Designing a minibinder against an NHR domain

The binder covers a surface of strands and loops on an NHR domain-containing protein from Osteoglossocephalai. One part is a set of loops bearing histidines, with an arginine nearby. Another is an exposed strand where lysines and an arginine lie among hydrophobic side chains. The 64-residue binder meets this surface with two helices and a trailing loop. Nothing here is measured: all structures and outcomes are computed predictions.

Target sequence: MTTQHNTGTRPSQELYPPNVCGCHCLGPLSFHKRALGTKVCLSLGGRRVERDRETFQNGLTFSSRPIRVQEKIRLRVECCDQHWHGALRLGFTIIPPSSSGPLFPPPMAIPDLTTTYGYWASTVPSSHLMPGAELRFWVTPRGMLVYEGPNGLRYKLLKGVDVTRPLWAMIDVHGQTRAVLLLGEAHGEFLG

Starting binder sequence: MIDVKKFSIEELDQMIQELEVKVGRKIASPEEVALYQRAVDRRVRKANIEFAKDDPFGPNQLAQ

Computed backbone of the complex, before any changes:
């Protein structure tokens, strides 16, 4: 029996779940290759970011493309460093990451970006940030940032995101969180 | 003693960002670390309650 490329027969597939993309998907999500904090490295085709052990900051990242309103951005915490304190930050921007100069991004989303209009970010509860934790966040049509933790509960963390313009996701790999992985959309995901 | 319950979301955000670097570098006093943690916890709870009023159609589960 002969197998096809799109039947999942790829012999060198990654350890992580397939990055599926439904009929309204803008394409797979990865980290922006150029707008990166000075202390991070990308791996796994731009889906994983890891911050240097020497610092708590300089871990800012952005999505490689605009996200859709209601698009659930899924992350897994891959690595933590208890030497540092401080929570992961999640957010959005209307400022294209590619339009910024060579000194972009600054060390931290909060306050280095959020004091400028067009950048919105919030901390995530520190108790959710352990290796293996899966997190989701998105923006609603009314400009609300919603976060879903590993406990399955949803938190409305921020309002006033400008959803009338293209948005990029912001992920600040800060403090106790040292590495995160972007997961694909959960196509056909079922409870349990 | 600082009572975080009196502060607005905006004031809590200011407190968090002022303490962030000291806490991250582990040079904050135990009292400053405790204040930071209380401010983060209160900010999350306050936002979740207050912003539910501004977006009644958004997802809302028991995160209080």
């Amino acid at each position: 029996m002969t197998t096809q490329h799109n039947t999942g027969t790829r012999p060198s597939q990654e350890l992580y779940p397939p990055n599926v993309c439904g009929c309204h998907c803008l394409g797979p999500l990865s980290f922006h290759k150029r707008a990166l904090g000075t202390k991070v490295c990308l791996s796994l085709g731009g889906r994983r970011v890891e911050r240097d052990r020497e610092t708590f900051q300089n871990g800012l990242t952005f999505s490689s493309r605009p996200i859709r309103v209601q698009e659930k951005i899924r992350l897994r915490v891959e690595c933590c460093d208890q030497h540092w304190h401080g929570a992961l930050r999640l957010g959005f921007t209307i400022i294209p990451p590619s339009s910024s100069g060579p000194l972009f991004p600054p060390p931290m989303a909060i306050p280095d970006l959020t004091t400028t209009y067009g950048y919105w970010a919030s901390t995530v509860p520190s108790s959710h940030l352990m290796p293996g934790a899966e997190l989701r966040f998105w923006v609603t049509p009314r400009g609300m940032l919603v976060y879903e933790g590993p406990n399955g509960l949803r938190y409305k963390l921020l309002k006033g995101v400008d959803v009338t313009r293209p948005l990029w996701a912001m992920i600040d790999v800060h403090g106790q969180t040292r590495a995160v992985l972007l997961l694909g959309e959960a196509h056909g995901e079922f409870l349990g | 003693m600082i009572d975080v319950k009196k502060f607005s979301i905006e004031e809590l955000d200011q407190m968090i960002q002022e303490l962030e670097v000291k806490v991250g570098r582990k040079i904050a006093s135990p009292e400053e670390v405790a204040l930071y943690q209380r401010a983060v916890d209160r900010r999350v709870r306050k936002a979740n309650i207050e912003f539910a009023k501004d977006d009644p159609f958004g997802p809302n589960q028991l995160a209080q």

Each trial makes one or two swaps in the running best, which begins as the starting binder.

Trial 1 puts leucine in place of Ala52 and glycine in place of Asp54, both in the binder's second helix. Ala52 grazes the target's Lys156, and Asp54 forms a salt bridge with its Lys159. The variant's predicted binding is worse than that of the running best. No reliable pose emerges. Glycine removes a charge partner and tends to weaken helices, though the bulkier leucine could also be responsible.

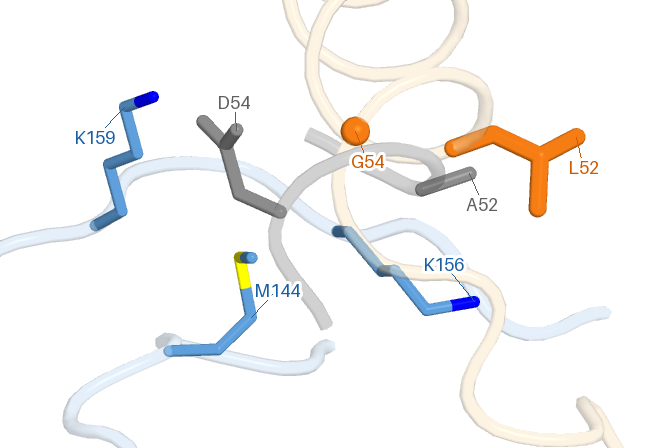
Glycine in place of Asp54 and leucine in place of Ala52 near the target's Lys156 and Lys159, with old side chains gray, new ones orange and target residues blue. Only one of the repeated predictions is pictured each time, with dashes for its possible hydrogen bonds; the description keeps to bonds found in a majority of the models.

Trial 2 puts lysine in place of Asn48 and valine in place of Ala63. Asn48, in the second helix, lies against the target's Tyr155 and hydrogen-bonds to the backbone of its Lys156. Ala63, in the tail, brushes the target's Leu153 and Arg154. Carrying these swaps, the design is predicted to be a weaker binder. Its placement is uncertain. An added positive charge may be unwelcome beside this basic strand, but the two swaps cannot be separated.

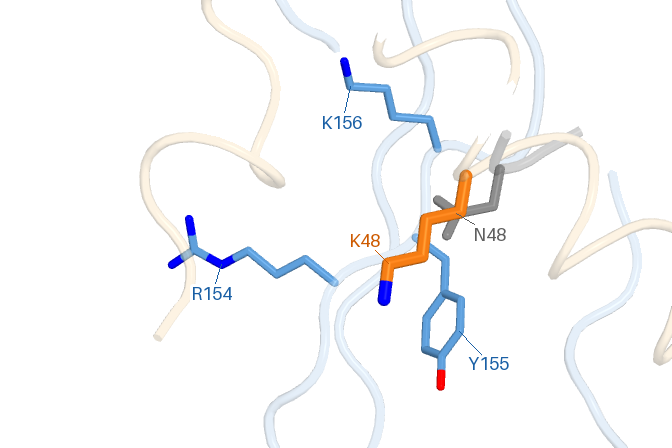
Lysine in place of Asn48, with the target's Arg154, Tyr155 and Lys156.

Trial 3 tests glycine in place of Ala63, the tail residue that skims the target's Leu153 and Arg154. The swap leaves the modelled grip about the same. Gly63 has no lasting contact, and the binder's Asp55 lets go of the target's Thr140 and Arg142. These contacts apparently count for little.

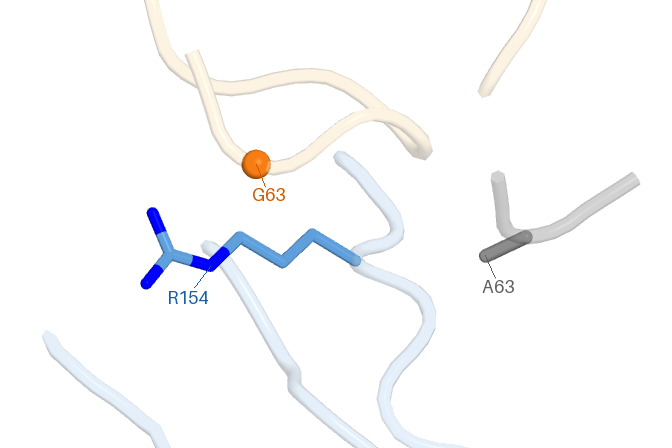
Glycine in place of Ala63 near the target's Arg154, with the old binder laid onto the new pose.

Trial 4 puts methionine in place of Glu20 and glutamine in place of Phe51. Glu20, in the first helix, forms a salt bridge with the target's Arg89. Phe51, in the second, rests on the target's Met144 and the run from Lys156 to Lys159. The pair is predicted to disfavor complex formation. No convincing pose is found, perhaps because a charge pair and a broad hydrophobic contact are given up together.

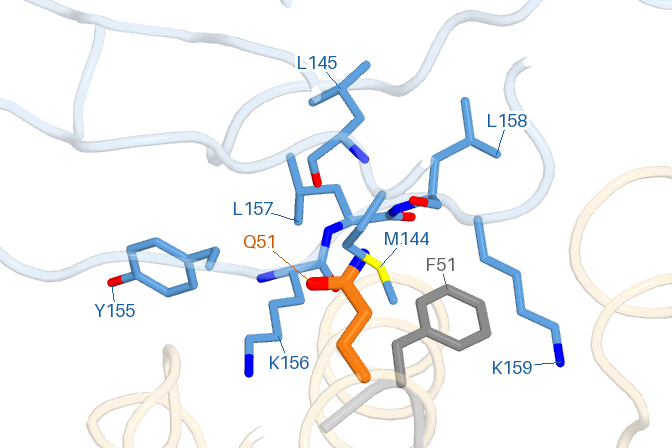
Glutamine in place of Phe51, laid onto the earlier pose, with the target's Met144 and Lys156 to Lys159.

Trial 5 tries phenylalanine in place of Ala63, which lightly touches the target's Leu153 and Arg154. Computed binding is roughly equivalent to the running best's. The ring finds no steady partner. With glycine also tolerated, size seems unimportant here.

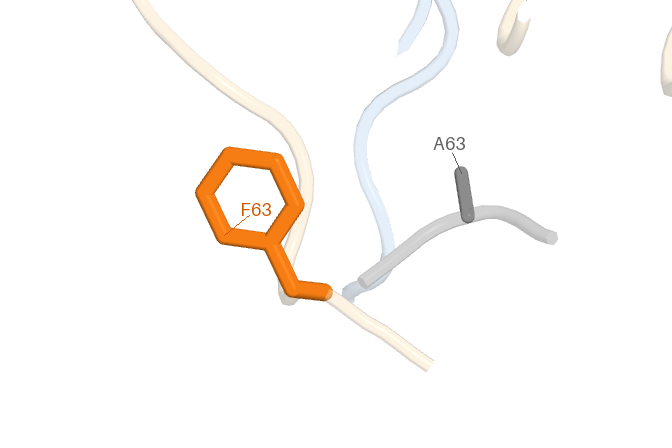
Phenylalanine in place of Ala63, with the old binder laid onto the new pose and no target residue close enough to draw.

Trial 6 puts tyrosine in place of Gly24 and leucine in place of Arg43. Gly24, in the first helix, just reaches the target's Phe56, Trp84 and His85. Arg43, in the second, hydrogen-bonds to the backbone of the target's Leu157. With both swaps, the design is expected to bind more weakly. It has no dependable pose. Tyrosine may not fit where glycine sat, and leucine's side chain cannot supply arginine's hydrogen bond.

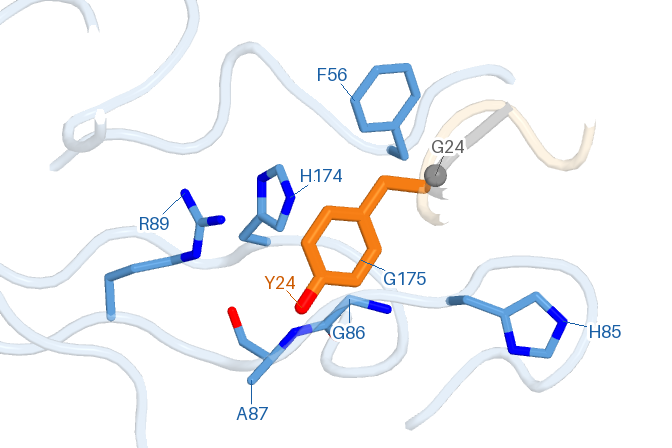
Tyrosine in place of Gly24, laid onto the earlier pose, with the target's Phe56, His85 and Gly86.

Trial 7 tests aspartate in place of Glu20, which lies against the target's Arg89 and pairs with its charge. The swap improves the predicted grip, and this variant becomes the running best. Asp20 keeps the salt bridge and also touches and hydrogen-bonds to the target's His174. One carbon shorter, it seems to hold its carboxylate where both partners can reach it. The binder's Asp55 again loses the target's Thr140 and Arg142.

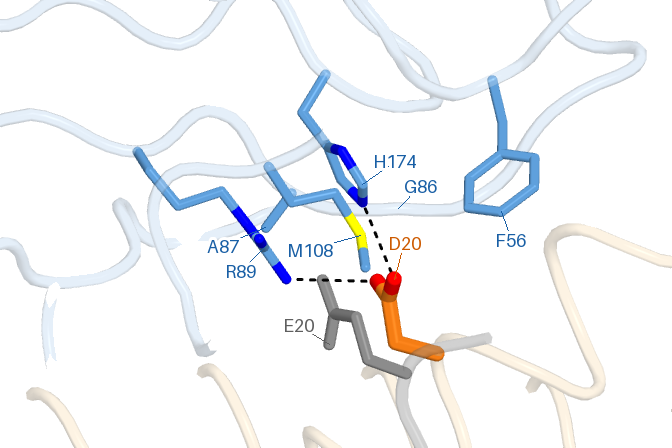
Aspartate in place of Glu20, with the target's Arg89 and His174.

Trial 8 puts tyrosine in place of both Asp20, which binds the target's Arg89 and His174, and Asp54, which pairs with its Lys159. The swaps are predicted to disfavor complex formation strongly. The binder cannot be placed with confidence. Trading two salt bridges for bulky neutral rings is the likely cause, though each swap's share is unknown.

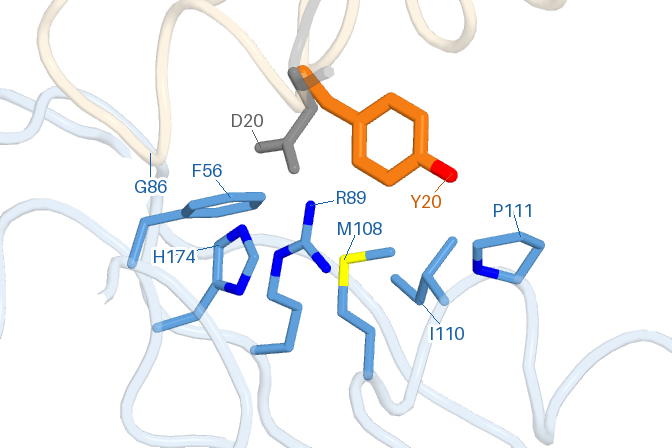
Tyrosine in place of Asp20, laid onto the earlier pose, with the target's Arg89, Ile110 and His174.

Trial 9 puts phenylalanine in place of Val23 and alanine in place of Val40. Val23, in the first helix, leans on the target's His85, and Val40, in the second, on its Ala87. Modelled binding comes out worse than the running best's. Phe23 reaches the target's His85 and Gly86, but Ala40 makes no steady contact, and the binder's Asp20 stops resting on the target's His174. Lost packing at position 40 may outweigh anything the ring adds.

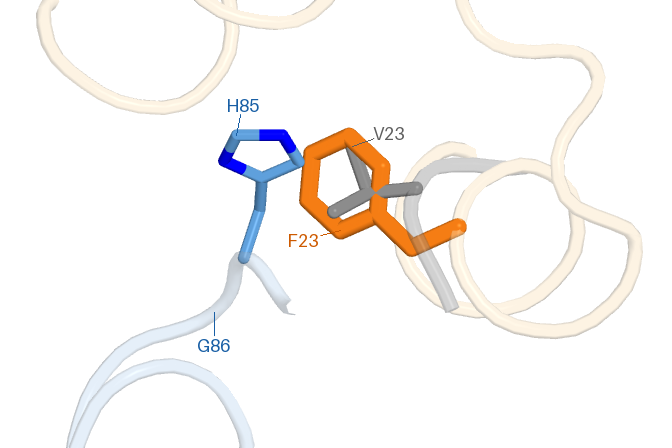
Phenylalanine in place of Val23, with the target's His85 and Gly86.

Trial 10 puts alanine in place of Val23, which touches the target's His85, and leucine in place of Arg43, which bonds to the backbone of its Leu157. This design is predicted to be a weaker binder. No clear pose results. Less cover for the histidine, the missing hydrogen bond, or both could explain it.

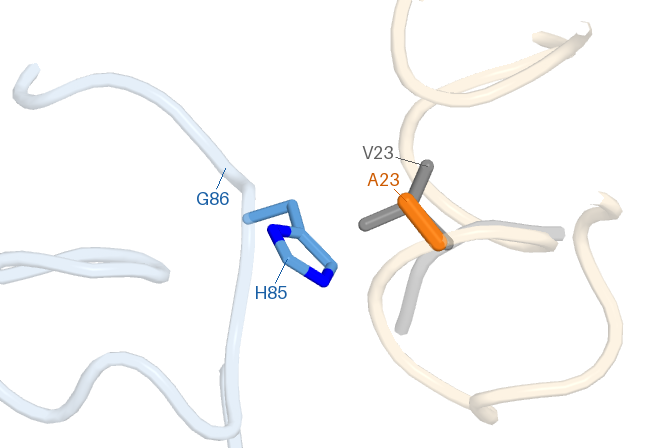
Alanine in place of Val23, with the target's His85 and Gly86.

Trial 11 tries valine in place of Ala52, which grazes the target's Lys156. The swap loosens the computed grip. Val52 touches that lysine just as lightly, and the binder's Asp55 gains packing on the target's Arg142 and Met144, so the contacts do not explain the decline. Valine suits helices less well than alanine, and a larger residue may be awkward here, as the leucine of trial 1 also hints.

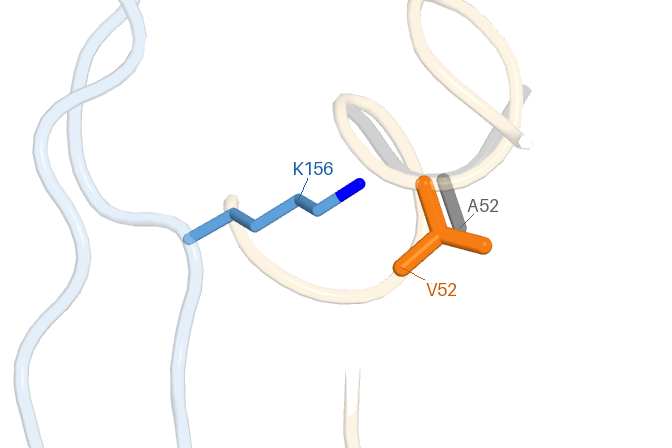
Valine in place of Ala52, with the target's Lys156.

Trial 12 puts tyrosine in place of Phe51, which covers the target's Met144 and Lys156 to Lys159, and leucine in place of Ala63, now without a steady contact. The pair is expected to leave complex formation largely unaffected. Tyr51 covers the same residues and Leu63 stays free. The ring seems to do the work, with the hydroxyl adding little.

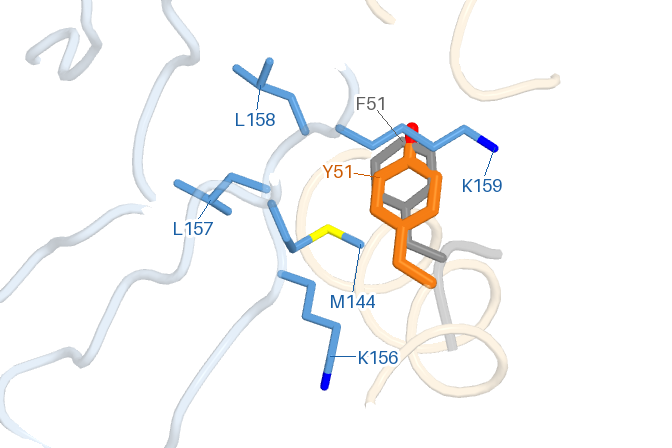
Tyrosine in place of Phe51, with the target's Met144 and Lys156 to Lys159.

Trial 13 puts lysine in place of Phe51, the ring on the target's Met144 and neighboring strand, and aspartate in place of Gln64, the terminal residue that brushes its Arg154. Predicted binding is far worse than the running best's. No reliable pose is found. Lysine would bring a positive charge near the target's Lys156 and Lys159 while removing the ring, making it the likelier cause, though it is not tested alone.

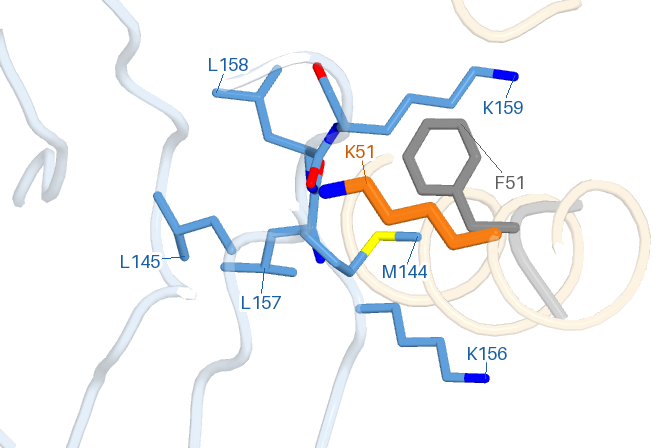
Lysine in place of Phe51, laid onto the earlier pose, with the target's Met144, Lys156 and Lys159.

Trial 14 puts histidine in place of Asp41 and leucine in place of Arg43. These second-helix residues hydrogen-bond to the target's backbone at Ser126 and Leu157, respectively. Carrying both swaps, the design is expected to be a much weaker binder. Its placement is uncertain, plausibly because the helix loses two polar anchors. All three variants with Leu43 fall behind, but each has a second swap.

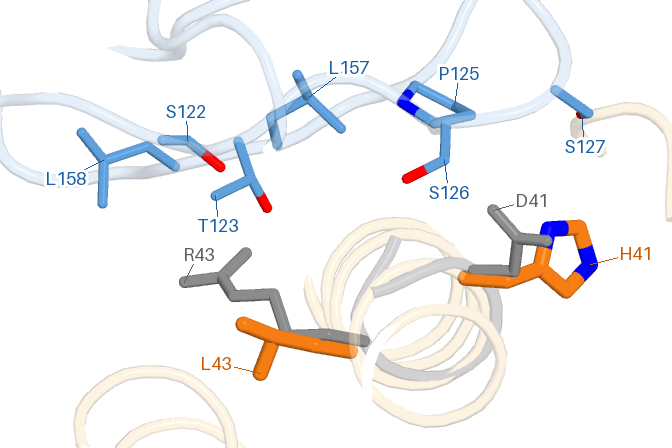
Leucine in place of Arg43 and histidine in place of Asp41, laid onto the earlier pose, with the target's Ser126 and Leu157.

Trial 15 tests serine in place of Asp20, the partner of the target's Arg89 and His174. The swap loosens the modelled grip. Ser20 hydrogen-bonds to the arginine but loses the salt bridge and the histidine. The binder's Tyr36 shifts its hydrogen bond from the target's Ala87 backbone to Arg89, and the binder's Val40 meets the target's Thr123. Neutral contacts apparently cannot replace the negative charge.

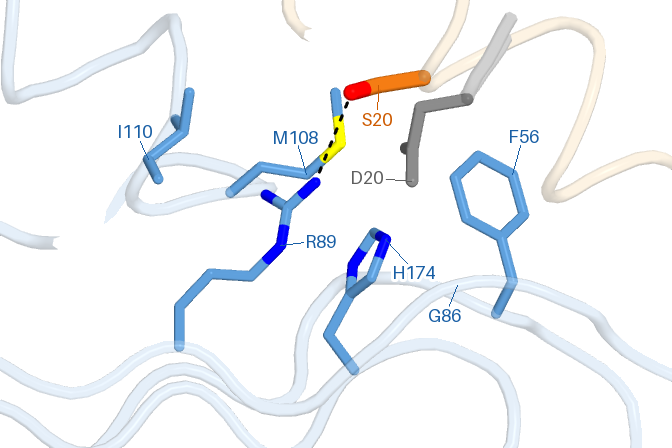
Serine in place of Asp20, with the target's Arg89 and His174.

Trial 16 puts phenylalanine in place of Val23, which rests on the target's His85, and tryptophan in place of Phe51, which spans its Met144 and Lys156 to Lys159. The pair is predicted to favor complex formation strongly, and both swaps enter the running best. Each ring keeps its predecessor's partners, and Trp51 adds a backbone hydrogen bond to the target's Lys156. The binder's Ala28, Val40 and Asn48 gain packing on the target's His85, Thr123 and Lys156, respectively. The binder's Lys26 leaves the target's His83, and its Asp20 no longer presses on the target's His174. Larger rings probably bury more surface, including the hydrocarbon stems of the lysines, but neither swap can claim the gain alone.

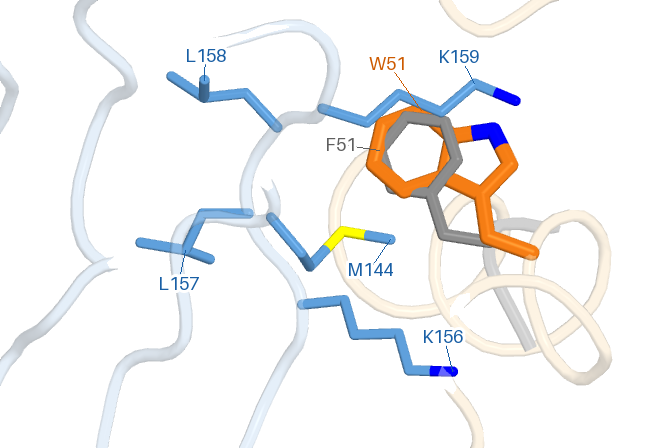
Tryptophan in place of Phe51, with the target's Met144 and Lys156 to Lys159.

Trial 17 puts isoleucine in place of Gln17 and asparagine in place of Gln37. Gln17, in the first helix, lies on the target's Ile110 and Pro111. Gln37, in the second, hardly reaches its Ser126. Computed binding is better, and both swaps are carried forward. Ile17 keeps the same nonpolar partners, which probably suit it better than an amide, and Asn37 hydrogen-bonds to the serine. The binder's Asp20, Lys26 and Val40 gain packing on the target's His174, Trp84 and Pro125, respectively, while its Ala28 leaves the target's His85. Either swap, or both, may be responsible.

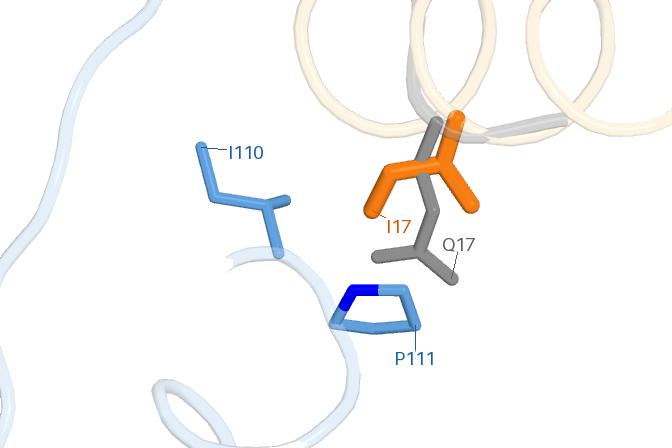
Isoleucine in place of Gln17, with the target's Ile110 and Pro111.

Trial 18 puts phenylalanine in place of Pro59 and alanine in place of Leu62, two tail residues resting on the target's Arg154. The design is predicted to bind about as well as the running best, which stays unchanged. Phe59 keeps that contact and adds the target's Val146 and Lys156, while Ala62 loses touch. The gain and loss may cancel, or the tail may matter little.

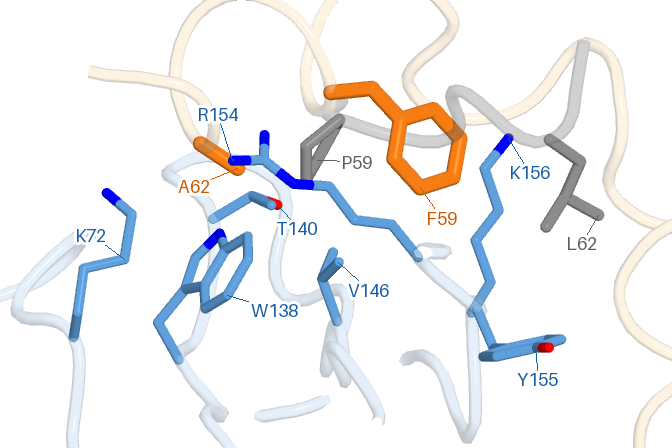
Phenylalanine in place of Pro59 and alanine in place of Leu62, with the target's Val146, Arg154 and Lys156.

The best design overall comes from trial 17 and carries Ile17, Asp20, Phe23, Asn37 and Trp51. It has a confidently modelled interface and is predicted to bind far better than the starting binder.

Final binder sequence: MIDVKKFSIEELDQMIIELDVKFGRKIASPEEVALYNRAVDRRVRKANIEWAKDDPFGPNQLAQ

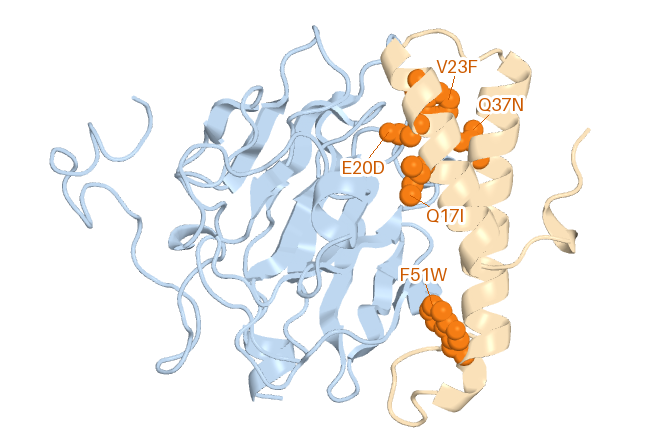
The final complex, with the target pale blue, the binder pale orange and side chains that differ from the start as orange spheres.

On the binder's first helix, the predictions favor a short acidic side chain at position 20 for the target's Arg89 and His174. This is the best isolated evidence, since aspartate outperforms both glutamate and serine. They also favor isoleucine at 17 against the target's Ile110 and Pro111 and phenylalanine at 23 against its His85, although each improves the design only as part of a pair.

On the second helix, the predictions favor a large aromatic at 51 over the target's Met144 and Lys156 to Lys159, with tryptophan in the best combination. Paired swaps also support valine at 40 for packing, aspartate at 54 for the target's Lys159, and hydrogen-bonding side chains at 37, 41, 43 and 48. They argue against adding lysine beside the basic strand, removing salt bridges, or enlarging the binder's Gly24 or Ala52. Position 63 accepts small and large residues alike, and no swap tried in the tail brings a predicted gain.